The site on chromate reductase from Bacilli posed a problem of mixed chemistry. Nonpolar side chains lay among acidic, basic and amide groups, so a binder had to cover the greasy patches without leaving polar groups buried and unpaired. The starting design was a helical minibinder of 73 residues, and each round tested one replacement against the incumbent, the best design up to that point. All structures and binding outcomes here were predicted by computer, and none was measured.

Target sequence: MKIAALVGSNRKDSYNKLLVKYMKEKYAGKLDIDILPIDELPFYNQDKEMDPPAIVEDLRERIKNSDGILFATPEYNASISGMLKNAIDWFSRVDLVMVNKPAMIVGASMGAMGTVKAQIQLRQILNAPGVGTLTLPGNEVFVGSVQNKMDEQGNLTDEQTVQFIDNVVDNYVQWIKRVEA

Starting binder: SDDDTDPSPAGRRRRLRLRVLRELRDEFRKQIAIFKQIAKNFGGNAKELADVLTEAYKEELQDVLQRIAALEQ

The predicted pose of the binder on its target:
Amino acid sequence: MKIAALVGSNRKDSYNKLLVKYMKEKYAGKLDIDILPIDELPFYNQDKEMDPPAIVEDLRERIKNSDGILFATPEYNASISGMLKNAIDWFSRVDLVMVNKPAMIVGASMGAMGTVKAQIQLRQILNAPGVGTLTLPGNEVFVGSVQNKMDEQGNLTDEQTVQFIDNVVDNYVQWIKRVEA
Amino acid sequence: SDDDTDPSPAGRRRRLRLRVLRELRDEFRKQIAIFKQIAKNFGGNAKELADVLTEAYKEELQDVLQRIAALEQ
Repeated sequence: MKIAALVGSNRKDSYNKLLVKYMKEKYAGKLDIDILPIDELPFYNQDKEMDPPAIVEDLRERIKNSDGILFATPEYNASISGMLKNAIDWFSRVDLVMVNKPAMIVGASMGAMGTVKAQIQLRQILNAPGVGTLTLPGNEVFVGSVQNKMDEQGNLTDEQTVQFIDNVVDNYVQWIKRVEA
Repeated sequence: SDDDTDPSPAGRRRRLRLRVLRELRDEFRKQIAIFKQIAKNFGGNAKELADVLTEAYKEELQDVLQRIAALEQ
């Protein structure tokens, strides 16, 4: 299954980037995770939406040809990152490539709550008609205190967290199959 | 409704959408019940998280119910 991954942080050694890279390697037999360079998108500008930069069209095509989306979000000011919202703004106009696409959400933070407020906001954003993903119900992935659960190579070391994400990935695979007509 | 048996691509898309939306409805109701139980039995951060997720899933349930109703018209 091809999965388009939107990671809402571009800083070096971002825990959300490391988490998605970990998932890409571990679940390669189940999911073909394509990490999209959404940090290369310009700021969304409605004046440009009918003649967008080539990067916008490239990423739209990669989402369109995917079987599902993976969102990974930090929590900035109780919200998703501006970078992630900017990507969603581009992909929810003109060519509505996310509508009815299966989606999964993860988040990692140094705080105890593992990006819970950002993920709640994201679910509301994803319900907008122009976005319209079919987000996996339940199966919340909140990796709190992530500095204590991940080694220097970006591998998850907390067995309970590993087993939980293993189960969520299996549920996501089944969700994609159920959504497909 | 006549749409329930429509063999066209549009009829198939409508039936798929209704099936998926009804699955989401049932899962959201289940998640609401789970987090309400957690909020009843625990305090502190666990209760706070459960209360926040309860309200989020209630909102998602309302969106799904509206989308089901629109397709069943």

The first round made the replacement Y57->L in the binder's second helix, and predicted binding was weaker. Neither version could be placed reliably on the target, so contacts offered no explanation. Leucine keeps some of tyrosine's nonpolar character but lacks its ring and hydroxyl, and either loss may have mattered. The starting design remained the incumbent.

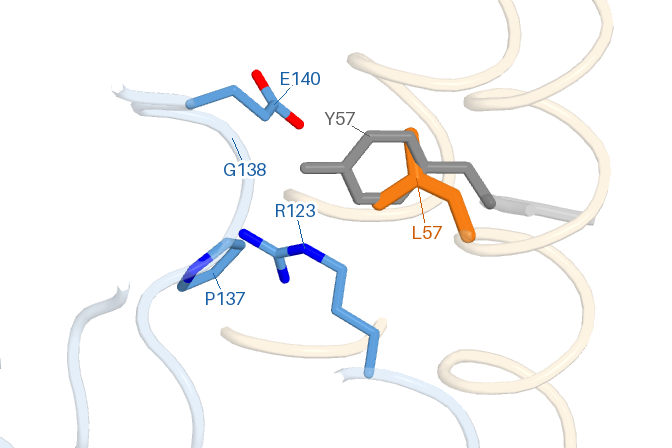
Binder replacement Y57->L, with the old side chain in gray, the new one in orange, and target residues R123, P137, G138 and E140 in blue. Throughout, dashed lines are the polar contacts of just the one model drawn; some don't hold up in repeat predictions, and the text doesn't count them.

L49->V, earlier in the same helix, left computed binding about level. The incumbent's position on the target was uncertain, whereas the variant's valine rested against target M113. That contact from a smaller nonpolar side chain brought no clear advantage, and L49 stayed.

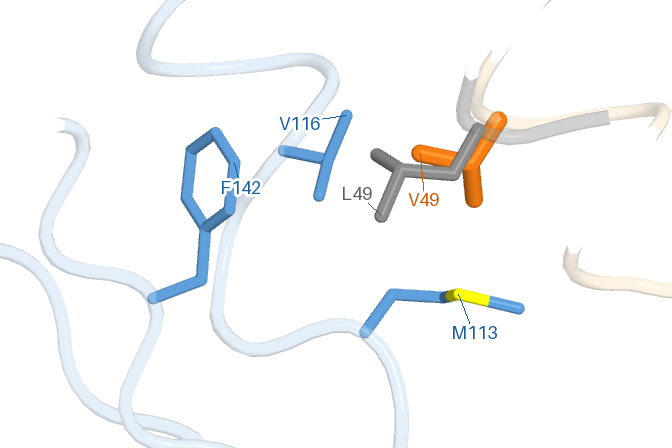
L49->V shown with target M113, V116 and F142.

In the first helix, Q31->F made little difference to predicted binding. Exchanging a polar amide for an aromatic ring is a substantial chemical change, but with no dependable pose for either design, its lack of effect went unexplained. Glutamine was retained.

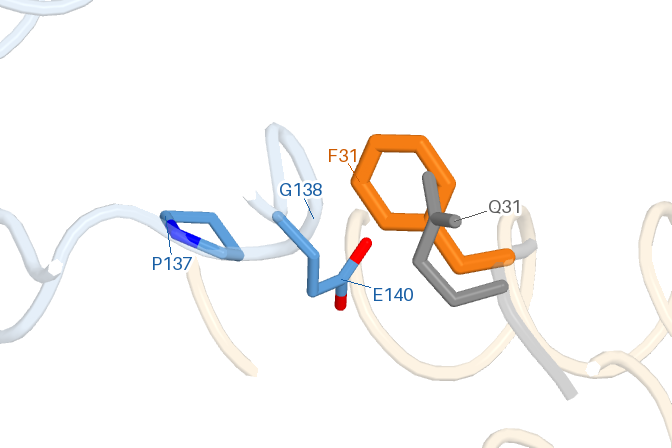
Q31->F alongside target P137, G138 and E140.

The next round returned to binder position 57 with Y57->Q, and computed binding went down. Again, neither complex was well defined. Since both a nonpolar and a polar substitute had fallen short, tyrosine plausibly supplied something neither could, such as a broad flat surface combined with a hydrogen-bonding tip.

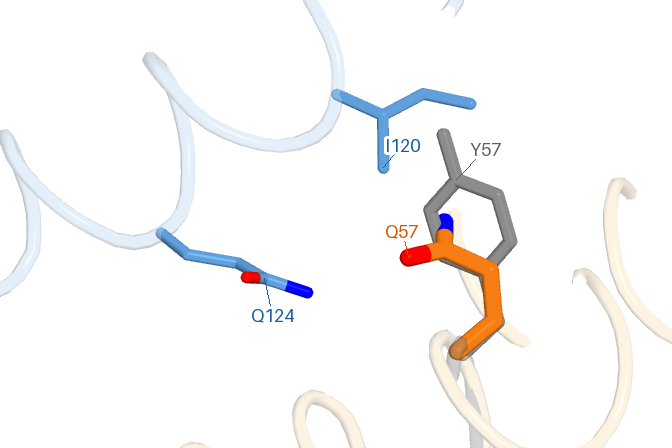
Y57->Q with target I120 and Q124, the old binder superimposed on the new pose.

At the neighbouring position, A56->R was predicted to weaken binding. A very small side chain had become a long, positively charged one, so crowding or charge repulsion was a possible cause. The poses were too uncertain to distinguish the two, and alanine was kept.

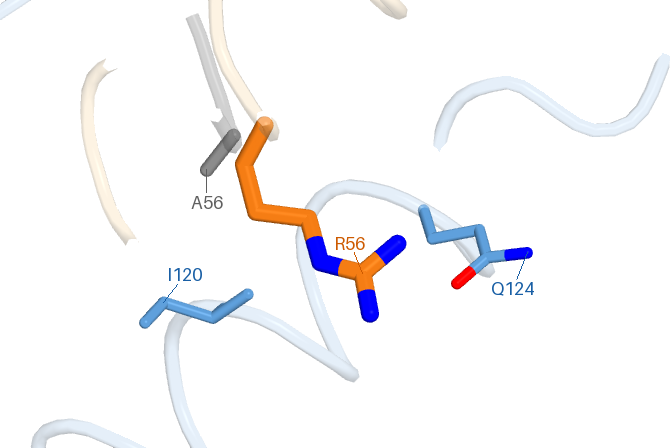
A56->R in view of target I120 and Q124.

E60->K reversed a charge one turn farther along the second helix, and predicted binding became weaker. No trustworthy contacts were available before or after. One reasonable inference was that this position faced positive charge on the target, which would suit glutamate and repel lysine. The replacement was dropped.

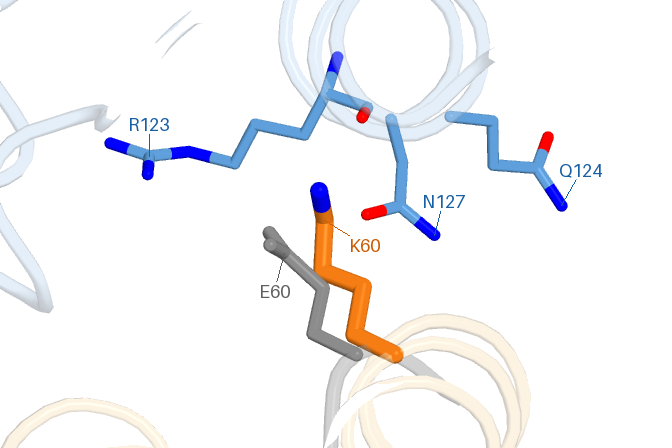
E60->K with target R123, Q124 and N127.

With D63->E, also in the second helix, computed binding hardly moved. The replacement preserved the negative charge and lengthened the side chain by one carbon. Such a mild change fitted the outcome, although neither design settled into a clear pose. The incumbent kept D63.

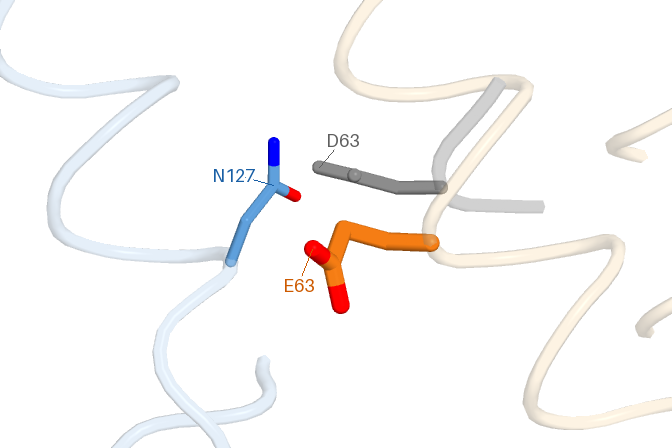
D63->E beside target N127.

L16->I, in the first helix, left predicted binding essentially unchanged. The binder's placement was unresolved in both cases. Leucine and isoleucine are nonpolar isomers, so the swap altered branching while offering the target no new chemistry, and it was not adopted.

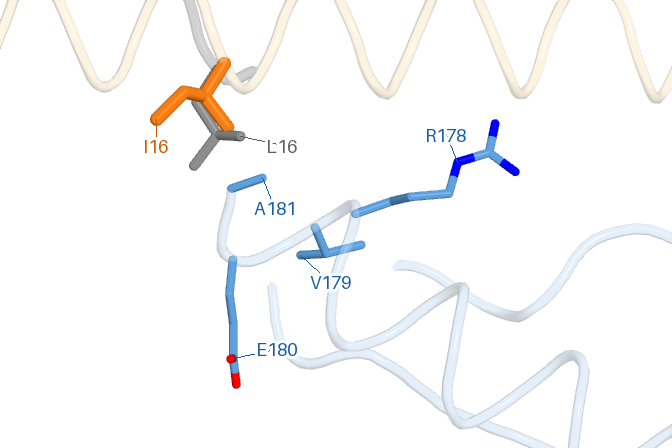
L16->I shown with target R178, V179, E180 and A181.

Farther along that helix, F28->L had no appreciable effect on computed binding. Neither model gave reliable contacts, but the result suggested that a smaller nonpolar side chain could stand in for the ring in this background. The starting design was still the incumbent.

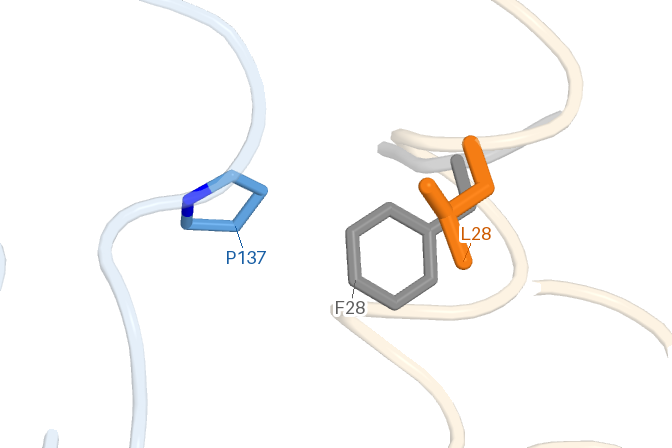
F28->L beside target P137.

Binder position 16 was varied again with L16->K, and predicted binding was stronger. Whereas the leucine design had lacked a dependable pose, the lysine lay against target E180 and donated a hydrogen bond to its backbone. Lysine's long chain ends in an amino group, which neither leucine nor isoleucine can offer, and this probably helped anchor the first helix near the target's C-terminus. Despite the opposite charges, the model showed no salt bridge with E180. This variant became the incumbent.

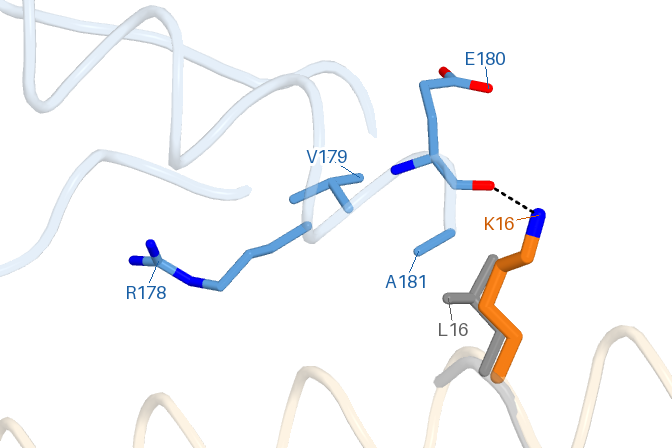
L16->K shown with target R178, V179, E180 and A181.

On that background, L24->T in the first helix sent computed binding sharply down. Leucine had nestled against target P137 and W175, and with threonine the binder could no longer be positioned with confidence. Threonine is shorter, partly polar and less favourable in a helix, so it probably gave up an important nonpolar contact and may also have unsettled the backbone. L24 stayed.

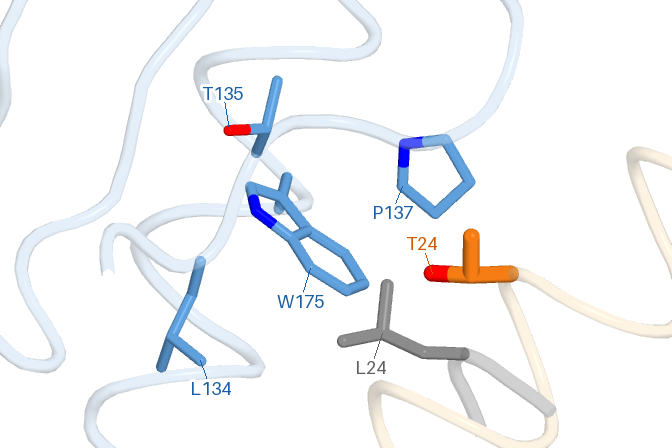
L24->T with target L134, T135, P137 and W175.

L49->F, in the second helix, was predicted to weaken binding. Leucine had touched target M113, V116 and F142, and phenylalanine touched the same residues, so the contacts alone did not explain the decline. Given that the smaller valine had been tolerated earlier, the rigid ring may have been an awkward fit for this nonpolar patch. The incumbent was unchanged.

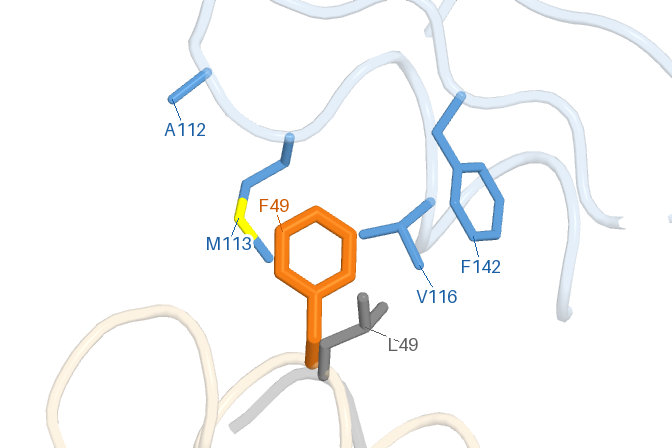
L49->F alongside target A112, M113, V116 and F142.

After R17->L in the first helix, computed binding went up. Arginine had only grazed target N100, while leucine made close contact with both N100 and L134 of the target. Elsewhere, binder R67 gained a hydrogen bond to target N100. A compact, uncharged side chain may have sat more easily against these loops and let the second helix engage too. L17 was carried forward with K16.

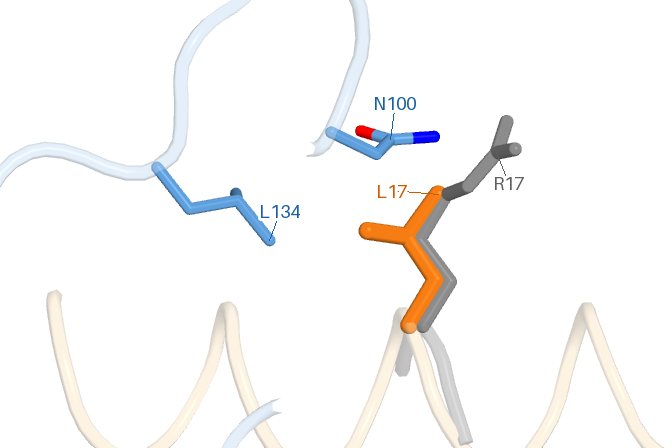
R17->L with target N100 and L134.

F35->K, toward the far end of the first helix, made predicted binding much stronger. Phenylalanine had scarcely reached target E140, whereas lysine formed a salt bridge with it. Giving that carboxylate a positive partner in place of a nonpolar ring was the likeliest source of the gain.

Contacts also shifted along the helix. Binder L24 and E27 now met target L136, and binder Q31 met target P137. Meanwhile binder L17 lost its contact with target L134, and binder E23 no longer lay against target W175 and R178. Some of the effect may therefore have come from a reseating of the helix. K35 joined K16 and L17 in the incumbent.

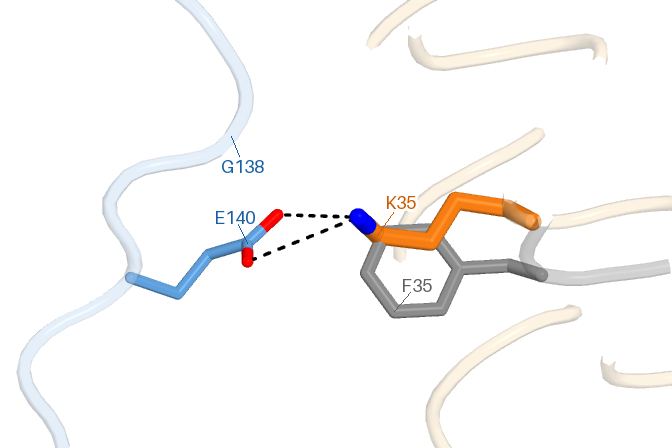
F35->K beside target G138 and E140.

A56->V, in the second helix, left computed binding much as it was. Alanine had just brushed target I120, and valine pressed against both I120 and R123 of the target. However, binder L49 lost contact with target F142, and binder L53 with target I120 and F142. The local gain appeared to be offset by these nearby losses, and A56 was retained.

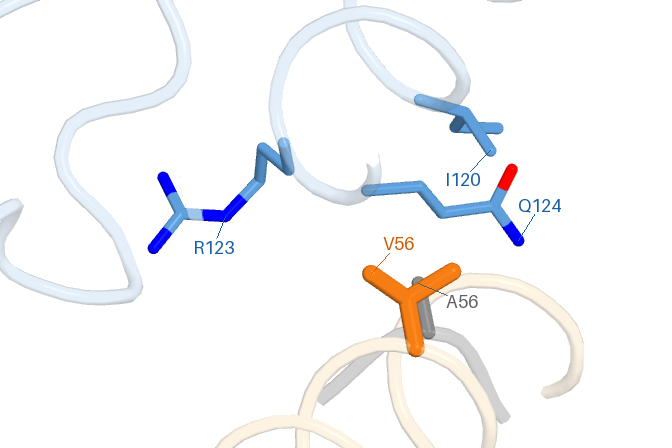
A56->V with target I120, R123 and Q124.

The best design of the series carried L16->K, R17->L and F35->K. Its predicted binding was far stronger than that of the start, and its interface was modelled with confidence.

Final binder: SDDDTDPSPAGRRRRKLLRVLRELRDEFRKQIAIKKQIAKNFGGNAKELADVLTEAYKEELQDVLQRIAALEQ

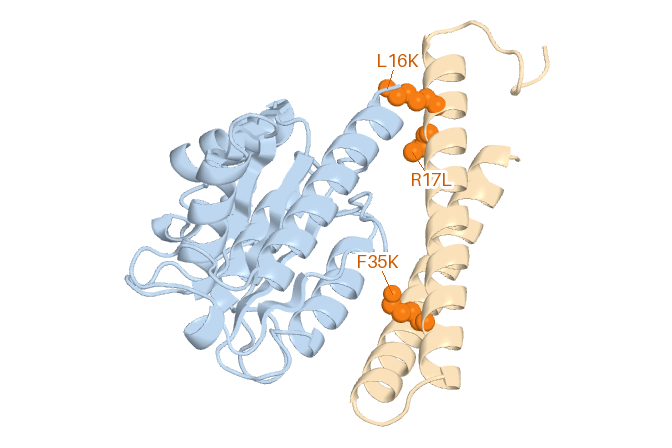
The whole final complex, with the target in pale blue, the binder in pale orange and the side chains that differ from the start as orange spheres.

This complex suggested explanations for the early rounds. Binder Y57 lay against target R123 and P137 while hydrogen bonding to target E140 and the backbone of G138, a double role that leucine or glutamine would struggle to fill. Binder E60 formed a salt bridge with target R123, whose positive charge could explain why both lysine at binder position 60 and arginine at 56 fared poorly.

Along the binder's first helix, the predictions favoured a nonpolar centre flanked by polar anchors. That meant lysine at 35 for target E140, lysine at 16 for the backbone of target E180, leucine at 17 against target N100, and leucine at 24 against target L136 and W175. Binder V20 extended the nonpolar surface, and binder E23 and E27 paired with target R178, though these three were never varied.

Along the second helix, the predictions favoured tyrosine at 57, glutamate at 60, a modest aliphatic side chain at 49 and a small one at 56. The replacements tried at binder positions 28, 31 and 63 were neutral, but only in the poorly defined starting complex. The changes to avoid, by these predictions, were a short polar residue at 24, an aromatic ring at 49, loss of the tyrosine at 57, and positive charge at 56 or 60 near target R123.